# Reshaping a nanobody against an Imm33-like domain

A proline sat in an acidic loop of our target, a bacterial Imm33-like domain-containing protein. Beside that loop ran strands bearing tyrosines, a methionine and several charged side chains, and across this mixed surface lay a nanobody of 118 residues. Every structure and every effect on binding described here was computed, and none was measured.

The target sequence: MDRTQKVYVCIHVYEHKHPVKLVVHEDGDWMFLCGELHDDNPDNYKAIGVGHLLDWDPSLSEVLDLENNYEAERTGINSKWMRTNLLSSN

The starting nanobody: QVQLQESGGGLVQAGGSLRLSCAASGTSVRESIAGWYRQAPGKEREFVATILLRRVINYADSVKGRFTISRDNAKNTVYLQMNSLKPEDTAVYYCAVTELSPDEEEYWGQGTQVTVSS

Residues were numbered sequentially along each chain, with no antibody numbering scheme. Every swap was made in the nanobody, and each mutant was compared with the parent sequence, meaning the best design up to that point.

## E31D/R54Y

We began with two charged residues. In the nanobody's CDR1, Glu31 formed a salt bridge with the target's Lys6, while in CDR2, Arg54 paired with the target's Glu26 and Asp27. Swapping both gave a predicted loss, and the parent sequence stayed.

The model could not place this mutant with confidence. Aspartate has less reach than glutamate and tyrosine has no positive charge, so either swap might have broken a pairing.

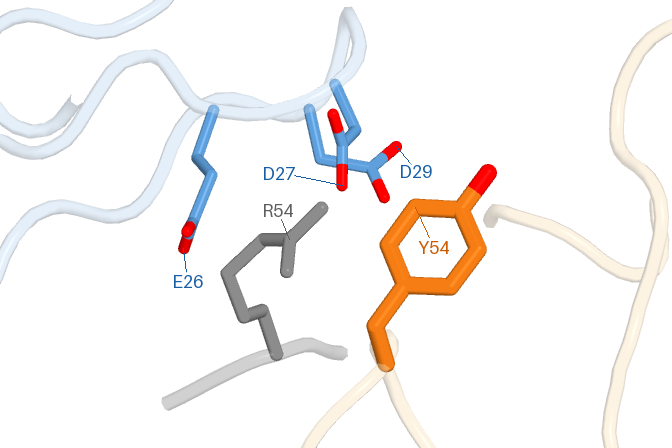
R54Y is shown near Glu26, Asp27 and Asp29, with the old side chain gray, the new one orange and the target's residues blue. Each close-up shows one of several predicted models, with close polar atoms joined by dashes; only those that persist from model to model count as bonds in the text.

## R30E/L100I

Arg30 in CDR1 made a salt bridge with the target's Asp29 and a hydrogen bond to the backbone of Asp27. Leu100 in CDR3 rested against the target's Tyr8. Changing the two together was expected to hurt, so neither swap was kept.

No reliable complex emerged. A glutamate facing two aspartates was a plausible cause, although isoleucine's different branching could also have mattered.

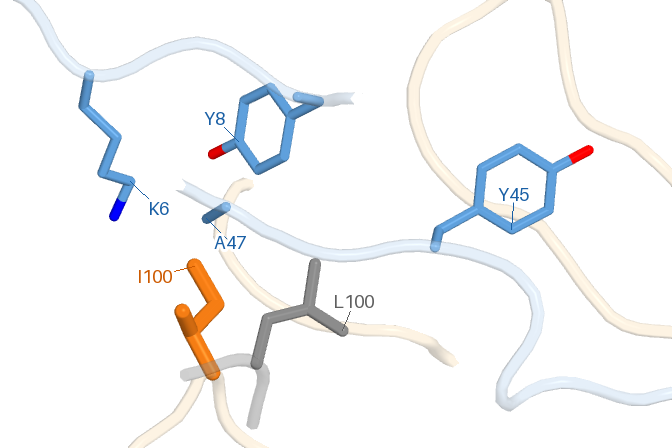
L100I, laid onto the earlier design's pose, is shown with the target's Lys6, Tyr8, Tyr45 and Ala47.

## E99N

Glu99 in CDR3 had no lasting contact with the target. Its replacement was predicted to be harmless but no improvement, and the parent sequence stood. Asparagine found no partner either, which suggested that the charge here mattered little.

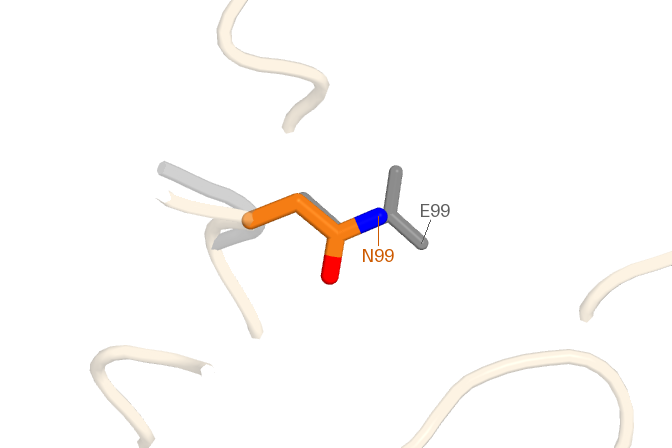
E99N is shown with no target residue close enough to be drawn.

## R30K/R55P

This mutant changed Arg30, the partner of the target's Asp27 and Asp29, along with Arg55 in CDR2, which lay over the target's Val24 and Leu86 and paired with Glu26. By the model, it was less likely to bind, and it was dropped.

Its position on the target was uncertain. Lysine keeps arginine's charge but offers fewer hydrogen bonds, while proline removes the charge and constrains the backbone. Their effects could not be separated.

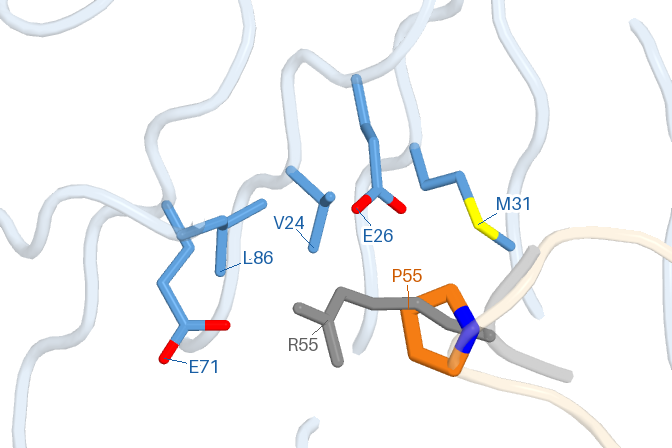
R55P, laid onto the earlier design's pose, is shown with the target's Val24, Glu26, Met31, Glu71 and Leu86.

## R30N

Here Arg30, with its bonds to the target's Asp27 and Asp29, was changed alone. The swap was predicted to be harmful and was set aside.

Again the model found no convincing arrangement. Asparagine is short and neutral, so the likely cost was the salt bridge to Asp29. All three mutants lacking this arginine had fared worse, though only this one isolated it.

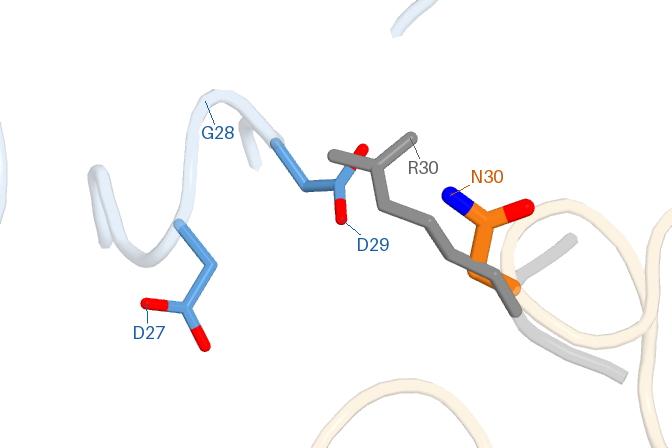
R30N is shown beside the target's Asp27, Gly28 and Asp29.

## E31L/L52H

The nanobody's Glu31 paired with the target's Lys6, and Leu52 in CDR2 leaned on the target's Tyr45. Replacing both brought a predicted loss, leaving the parent sequence unchanged.

There was no trustworthy complex to inspect. One swap put a hydrocarbon where a salt bridge had been, and the other put a polar ring into a hydrophobic contact. Either could have been responsible.

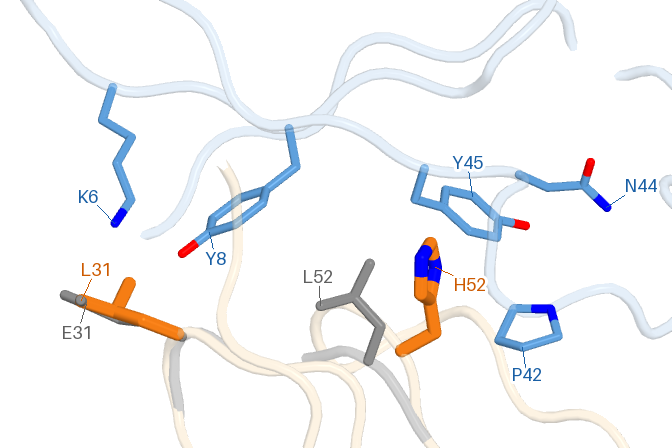
E31L/L52H, laid onto the earlier design's pose, is shown with the target's Lys6, Tyr8, Pro42 and Tyr45.

## T50I/E106T

Neither Thr50 in CDR2 nor Glu106 in CDR3 touched the target consistently. Swapping them produced a predicted gain, and this mutant became the parent sequence.

Ile50 just grazed the target's Asp40, Thr106 had no steady contact, and the nanobody's Arg55 switched its salt bridge from the target's Glu26 to Glu71. Such modest changes did not clearly explain the result. Extra hydrophobic surface, or one less negative charge near an acidic target, may have contributed.

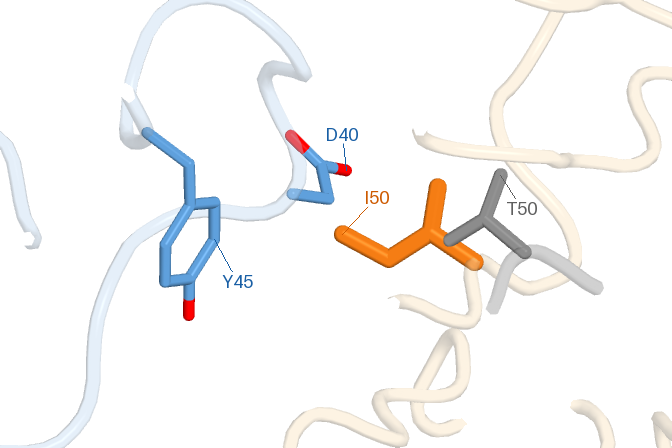
T50I is shown near the target's Asp40 and Tyr45.

## I33A

In that new parent sequence, Ile33 of CDR1 sat against the target's Pro42 and Tyr45. Trimming it to alanine was predicted to be advantageous, and the swap was carried forward.

Alanine still touched both residues. The nanobody's framework Tyr37 now reached the target's Pro42 and hydrogen-bonded to the backbone of Asp40, and its Arg54 settled against Asp27. In exchange, Arg30 lost its backbone bond to the target's Asp27, and Val56 left the target's Tyr45. The smaller side chain probably let the proline loop sit closer to the framework.

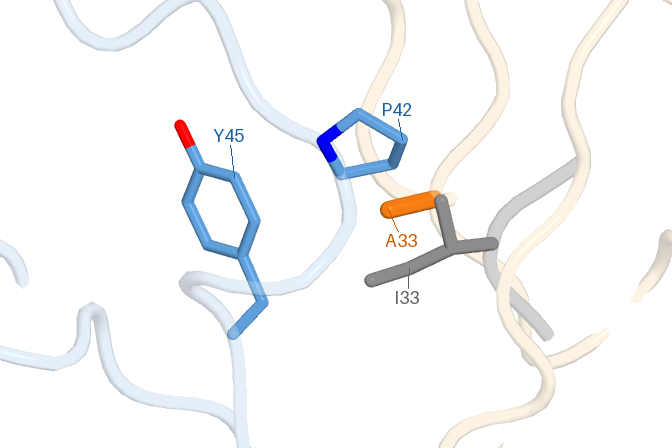
I33A is shown with the target's Pro42 and Tyr45.

## E31W

By now the nanobody's Glu31 made a hydrogen bond to the target's Tyr8 as well as its salt bridge with Lys6. Tryptophan here meant a large predicted loss, and glutamate stayed.

The model could not settle on a complex. Like the earlier aspartate and leucine, tryptophan could not supply a negative charge at glutamate's reach, which was probably what this spot needed. Its bulk may have added to the trouble.

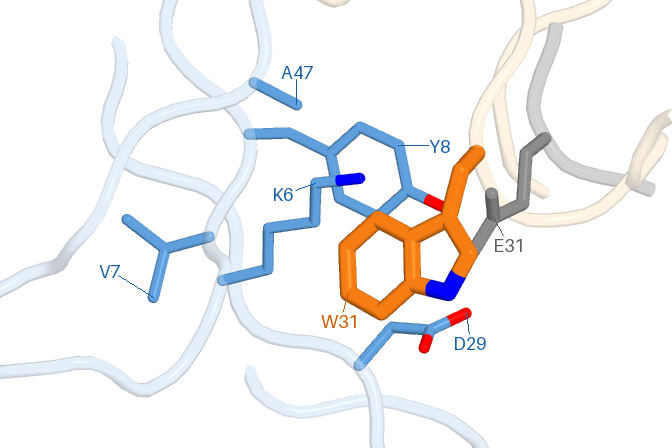
E31W is shown among the target's Lys6, Val7, Tyr8, Asp29 and Ala47.

## E104Q

Glu104 in CDR3 formed a salt bridge with the target's Lys46 but also lay close to the like charge of Asp43. The swap to glutamine was expected to help, and it joined the parent sequence.

Gln104 hydrogen-bonded to the backbone of the target's Tyr45. An amide keeps roughly the same shape without the charge, so relief from repulsion, together with the new bond, apparently outweighed the lost salt bridge.

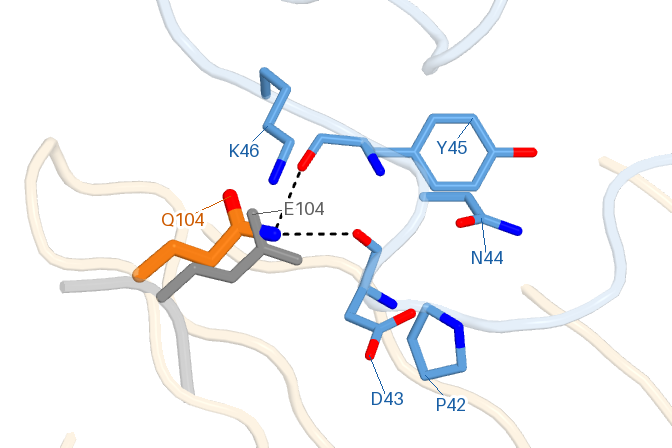
E104Q is shown beside the target's Pro42, Asp43, Tyr45 and Lys46.

## A33I/I50T

These swaps restored two starting residues. The nanobody's Ala33 touched the target's Pro42 and Tyr45, and Ile50 had by now nestled against both of those and Asp40. The reversal was predicted to be very damaging and was discarded.

Ile33 kept alanine's partners, but Thr50 made no steady contact. The nanobody's Tyr37 lost its hold on the target's Asp40 and Pro42, and its Glu31 lost the bond to Tyr8, although some starting contacts returned. A small residue at 33 and a hydrophobic one at 50 seemed to accommodate the proline loop together.

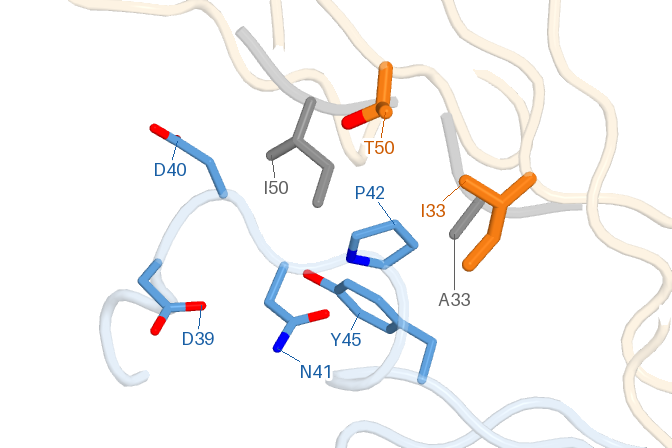
A33I/I50T is shown with the target's Asp40, Asn41, Pro42 and Tyr45.

## T98S

Thr98 in CDR3 touched the target's Pro42 and hydrogen-bonded to its backbone. Serine was predicted to be tolerated, with no real change, so threonine was retained.

Ser98 kept the contact but not the bond, while the nanobody's Gln104 gained a hydrogen bond to the target's Lys46. The two changes may have balanced out.

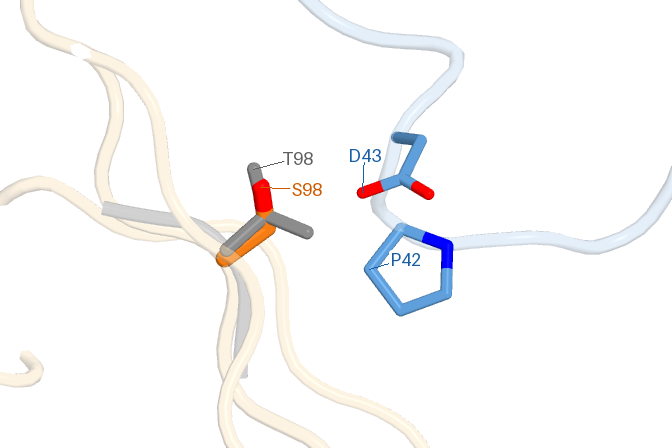
T98S is shown next to the target's Pro42 and Asp43.

## S101T/T106L

Both positions lay in CDR3, where Ser101 had no regular partner and Thr106 had come to rest against the target's Asp43. The mutant was more likely to bind, by the model, and took over as the parent sequence.

Thr101 stayed clear of the target, whereas Leu106 covered Pro42 as well as Asp43. The nanobody's Thr98 lost its bond to the proline's backbone. More hydrophobic cover for the proline ring was the likeliest explanation, though neither swap was tested alone.

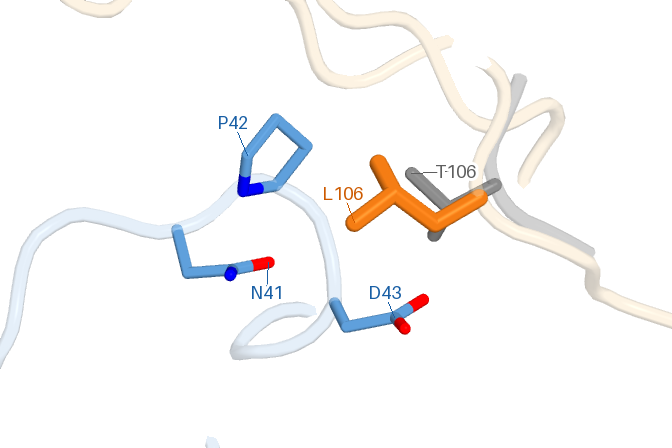
T106L is shown with the target's Asn41, Pro42 and Asp43.

## L53D

Leu53 in CDR2 was tucked among the target's Tyr8, Asp29 and Met31. With aspartate there, the nanobody was far less likely to bind, by the model, and leucine was kept.

No dependable complex was found. The swap probably cost twice, by removing hydrophobic contact with the tyrosine and methionine and by setting a negative charge beside Asp29.

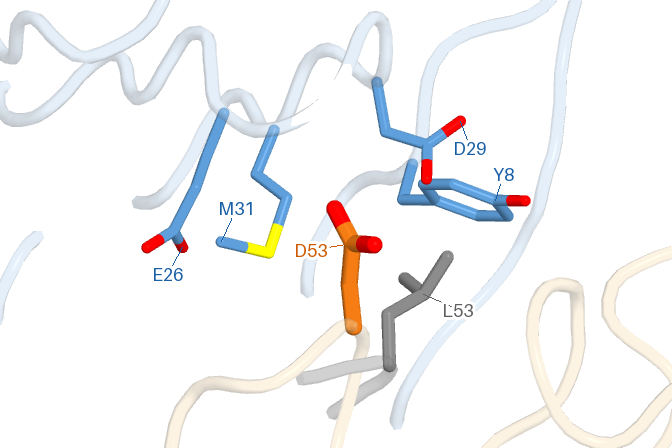
L53D is shown among the target's Tyr8, Glu26, Asp29 and Met31.

## N58G

Asn58 in CDR2 only brushed the target's Leu37 and Asp40. Removing its side chain was predicted to be harmless, without any gain, and the parent sequence stood. Gly58 still skimmed Leu37, so the asparagine had apparently contributed little.

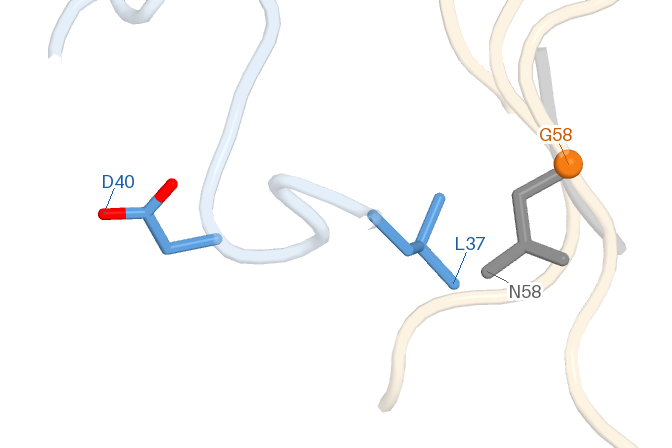
N58G is shown near the target's Leu37 and Asp40.

## R54K/R55N

The nanobody's Arg54 lay against the target's Asp27 in a salt bridge, while Arg55 stretched across Val24 and Met31 to pair with Glu71. Exchanging both was expected to hurt badly, and the arginines stayed.

Both new residues hydrogen-bonded to the target's Glu26, and Asn55 also touched Leu86, but the two salt bridges were gone. Farther off, the nanobody's Glu31, Ala33 and Tyr37 lost contacts with the target's Tyr8, Tyr45 and Asp40, respectively. The whole binder seemed to have shifted, and its new contacts did not make up the difference.

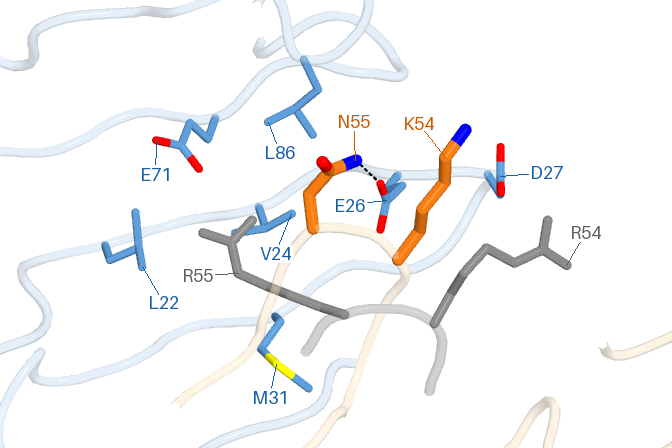
R55N/R54K is shown with the target's Val24, Glu26, Asp27, Met31, Glu71 and Leu86.

## A33I/L106E

The nanobody's Ala33 met the target's Pro42 and Tyr45, and its Leu106 met Pro42 and Asp43. Returning both to their starting identities gave a large predicted loss, so the mutant was rejected.

Ile33 held the same partners, Glu106 made no steady contact, and the nanobody's Glu31 lost its bond to the target's Tyr8, despite a few gains elsewhere. Renewed crowding at 33 and an acid in place of leucine near Asp43 could both have contributed.

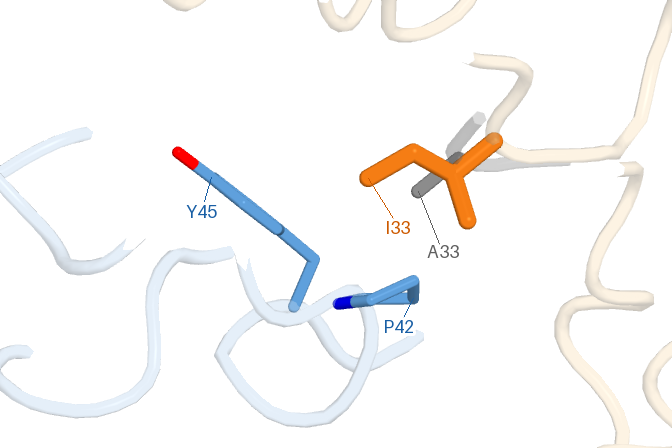
A33I is shown against the target's Pro42 and Tyr45.

## R55S

This time Arg55, spanning the target's Val24, Met31 and Glu71, was changed alone. Serine was predicted to be harmful and was not adopted.

Ser55 hydrogen-bonded to the target's Glu26 and touched Leu86, much as asparagine had. The nanobody's Ala33 came away from the target's Pro42 and Tyr45, and its Glu31 lost the bond to Tyr8. Arginine's long chain and charged tip, which proline, asparagine and serine all lack, probably helped hold the binder in register.

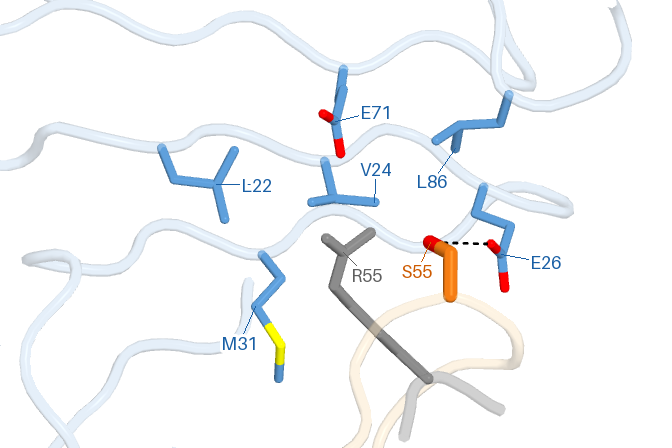
R55S is shown with the target's Val24, Glu26, Met31, Glu71 and Leu86.

## L52V/R54G

The nanobody's Leu52 lay against the target's Met31 and Tyr45, and its Arg54 paired with Asp27. The double swap was predicted to be tolerated, with about the same result as the parent sequence, which was retained.

Val52 preserved both hydrophobic contacts, while Gly54 had no steady partner. Unless valine concealed a cost, the salt bridge at 54 was dispensable. That suggested the earlier losses involving this position owed more to the accompanying swaps, or to the particular replacements, than to the missing arginine.

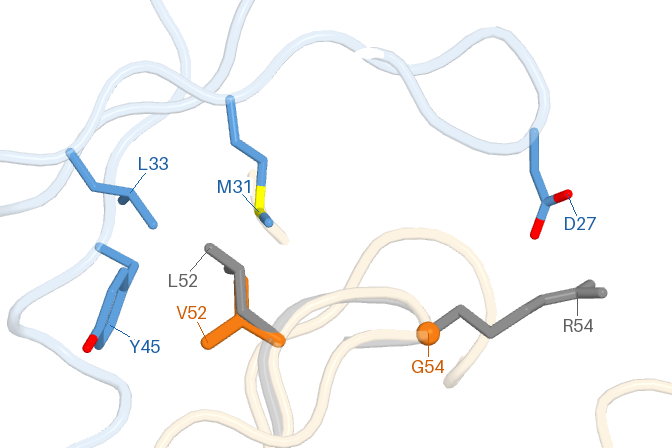
L52V/R54G is shown with the target's Asp27, Met31, Leu33 and Tyr45.

## What this target wanted

The best design carried I33A/T50I/S101T/E104Q/E106L, the last of these reached by way of threonine. It showed a large predicted gain over the starting nanobody, and its interface was modelled with confidence.

The final sequence: QVQLQESGGGLVQAGGSLRLSCAASGTSVRESAAGWYRQAPGKEREFVAIILLRRVINYADSVKGRFTISRDNAKNTVYLQMNSLKPEDTAVYYCAVTELTPDQELYWGQGTQVTVSS

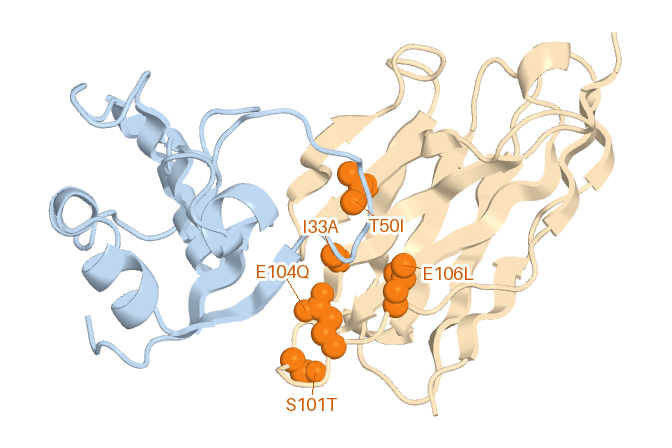
The whole final complex is shown with the target pale blue, the binder pale orange and the side chains that differ from the start as orange spheres.

The predictions favored a close, largely hydrophobic cradle for the target's Pro42, built from the nanobody's Ala33, Tyr37, Ile50, Ala96, Thr98 and Leu106. Position 33 did better small, while 50 and 106 appeared to suit larger aliphatic side chains, although those two were only changed alongside other swaps. At 104, beside the target's Asp43, a neutral amide was preferred to an acid.

Along the strands, the predictions favored leucine at 53 against the target's Tyr8 and Met31, with leucine or valine at 52 and the nanobody's Leu100 covering the two tyrosines. Around that patch they favored three long, charged side chains: Arg30 for the target's Asp29, Glu31 for its Lys6 and Tyr8, and Arg55 for its Glu71. Positions 58, 99 and probably 54 allowed more freedom.

What the predictions argued against was shortening or neutralizing those three charged residues, crowding the proline at 33, and placing an acid at 53 or near the target's Asp43.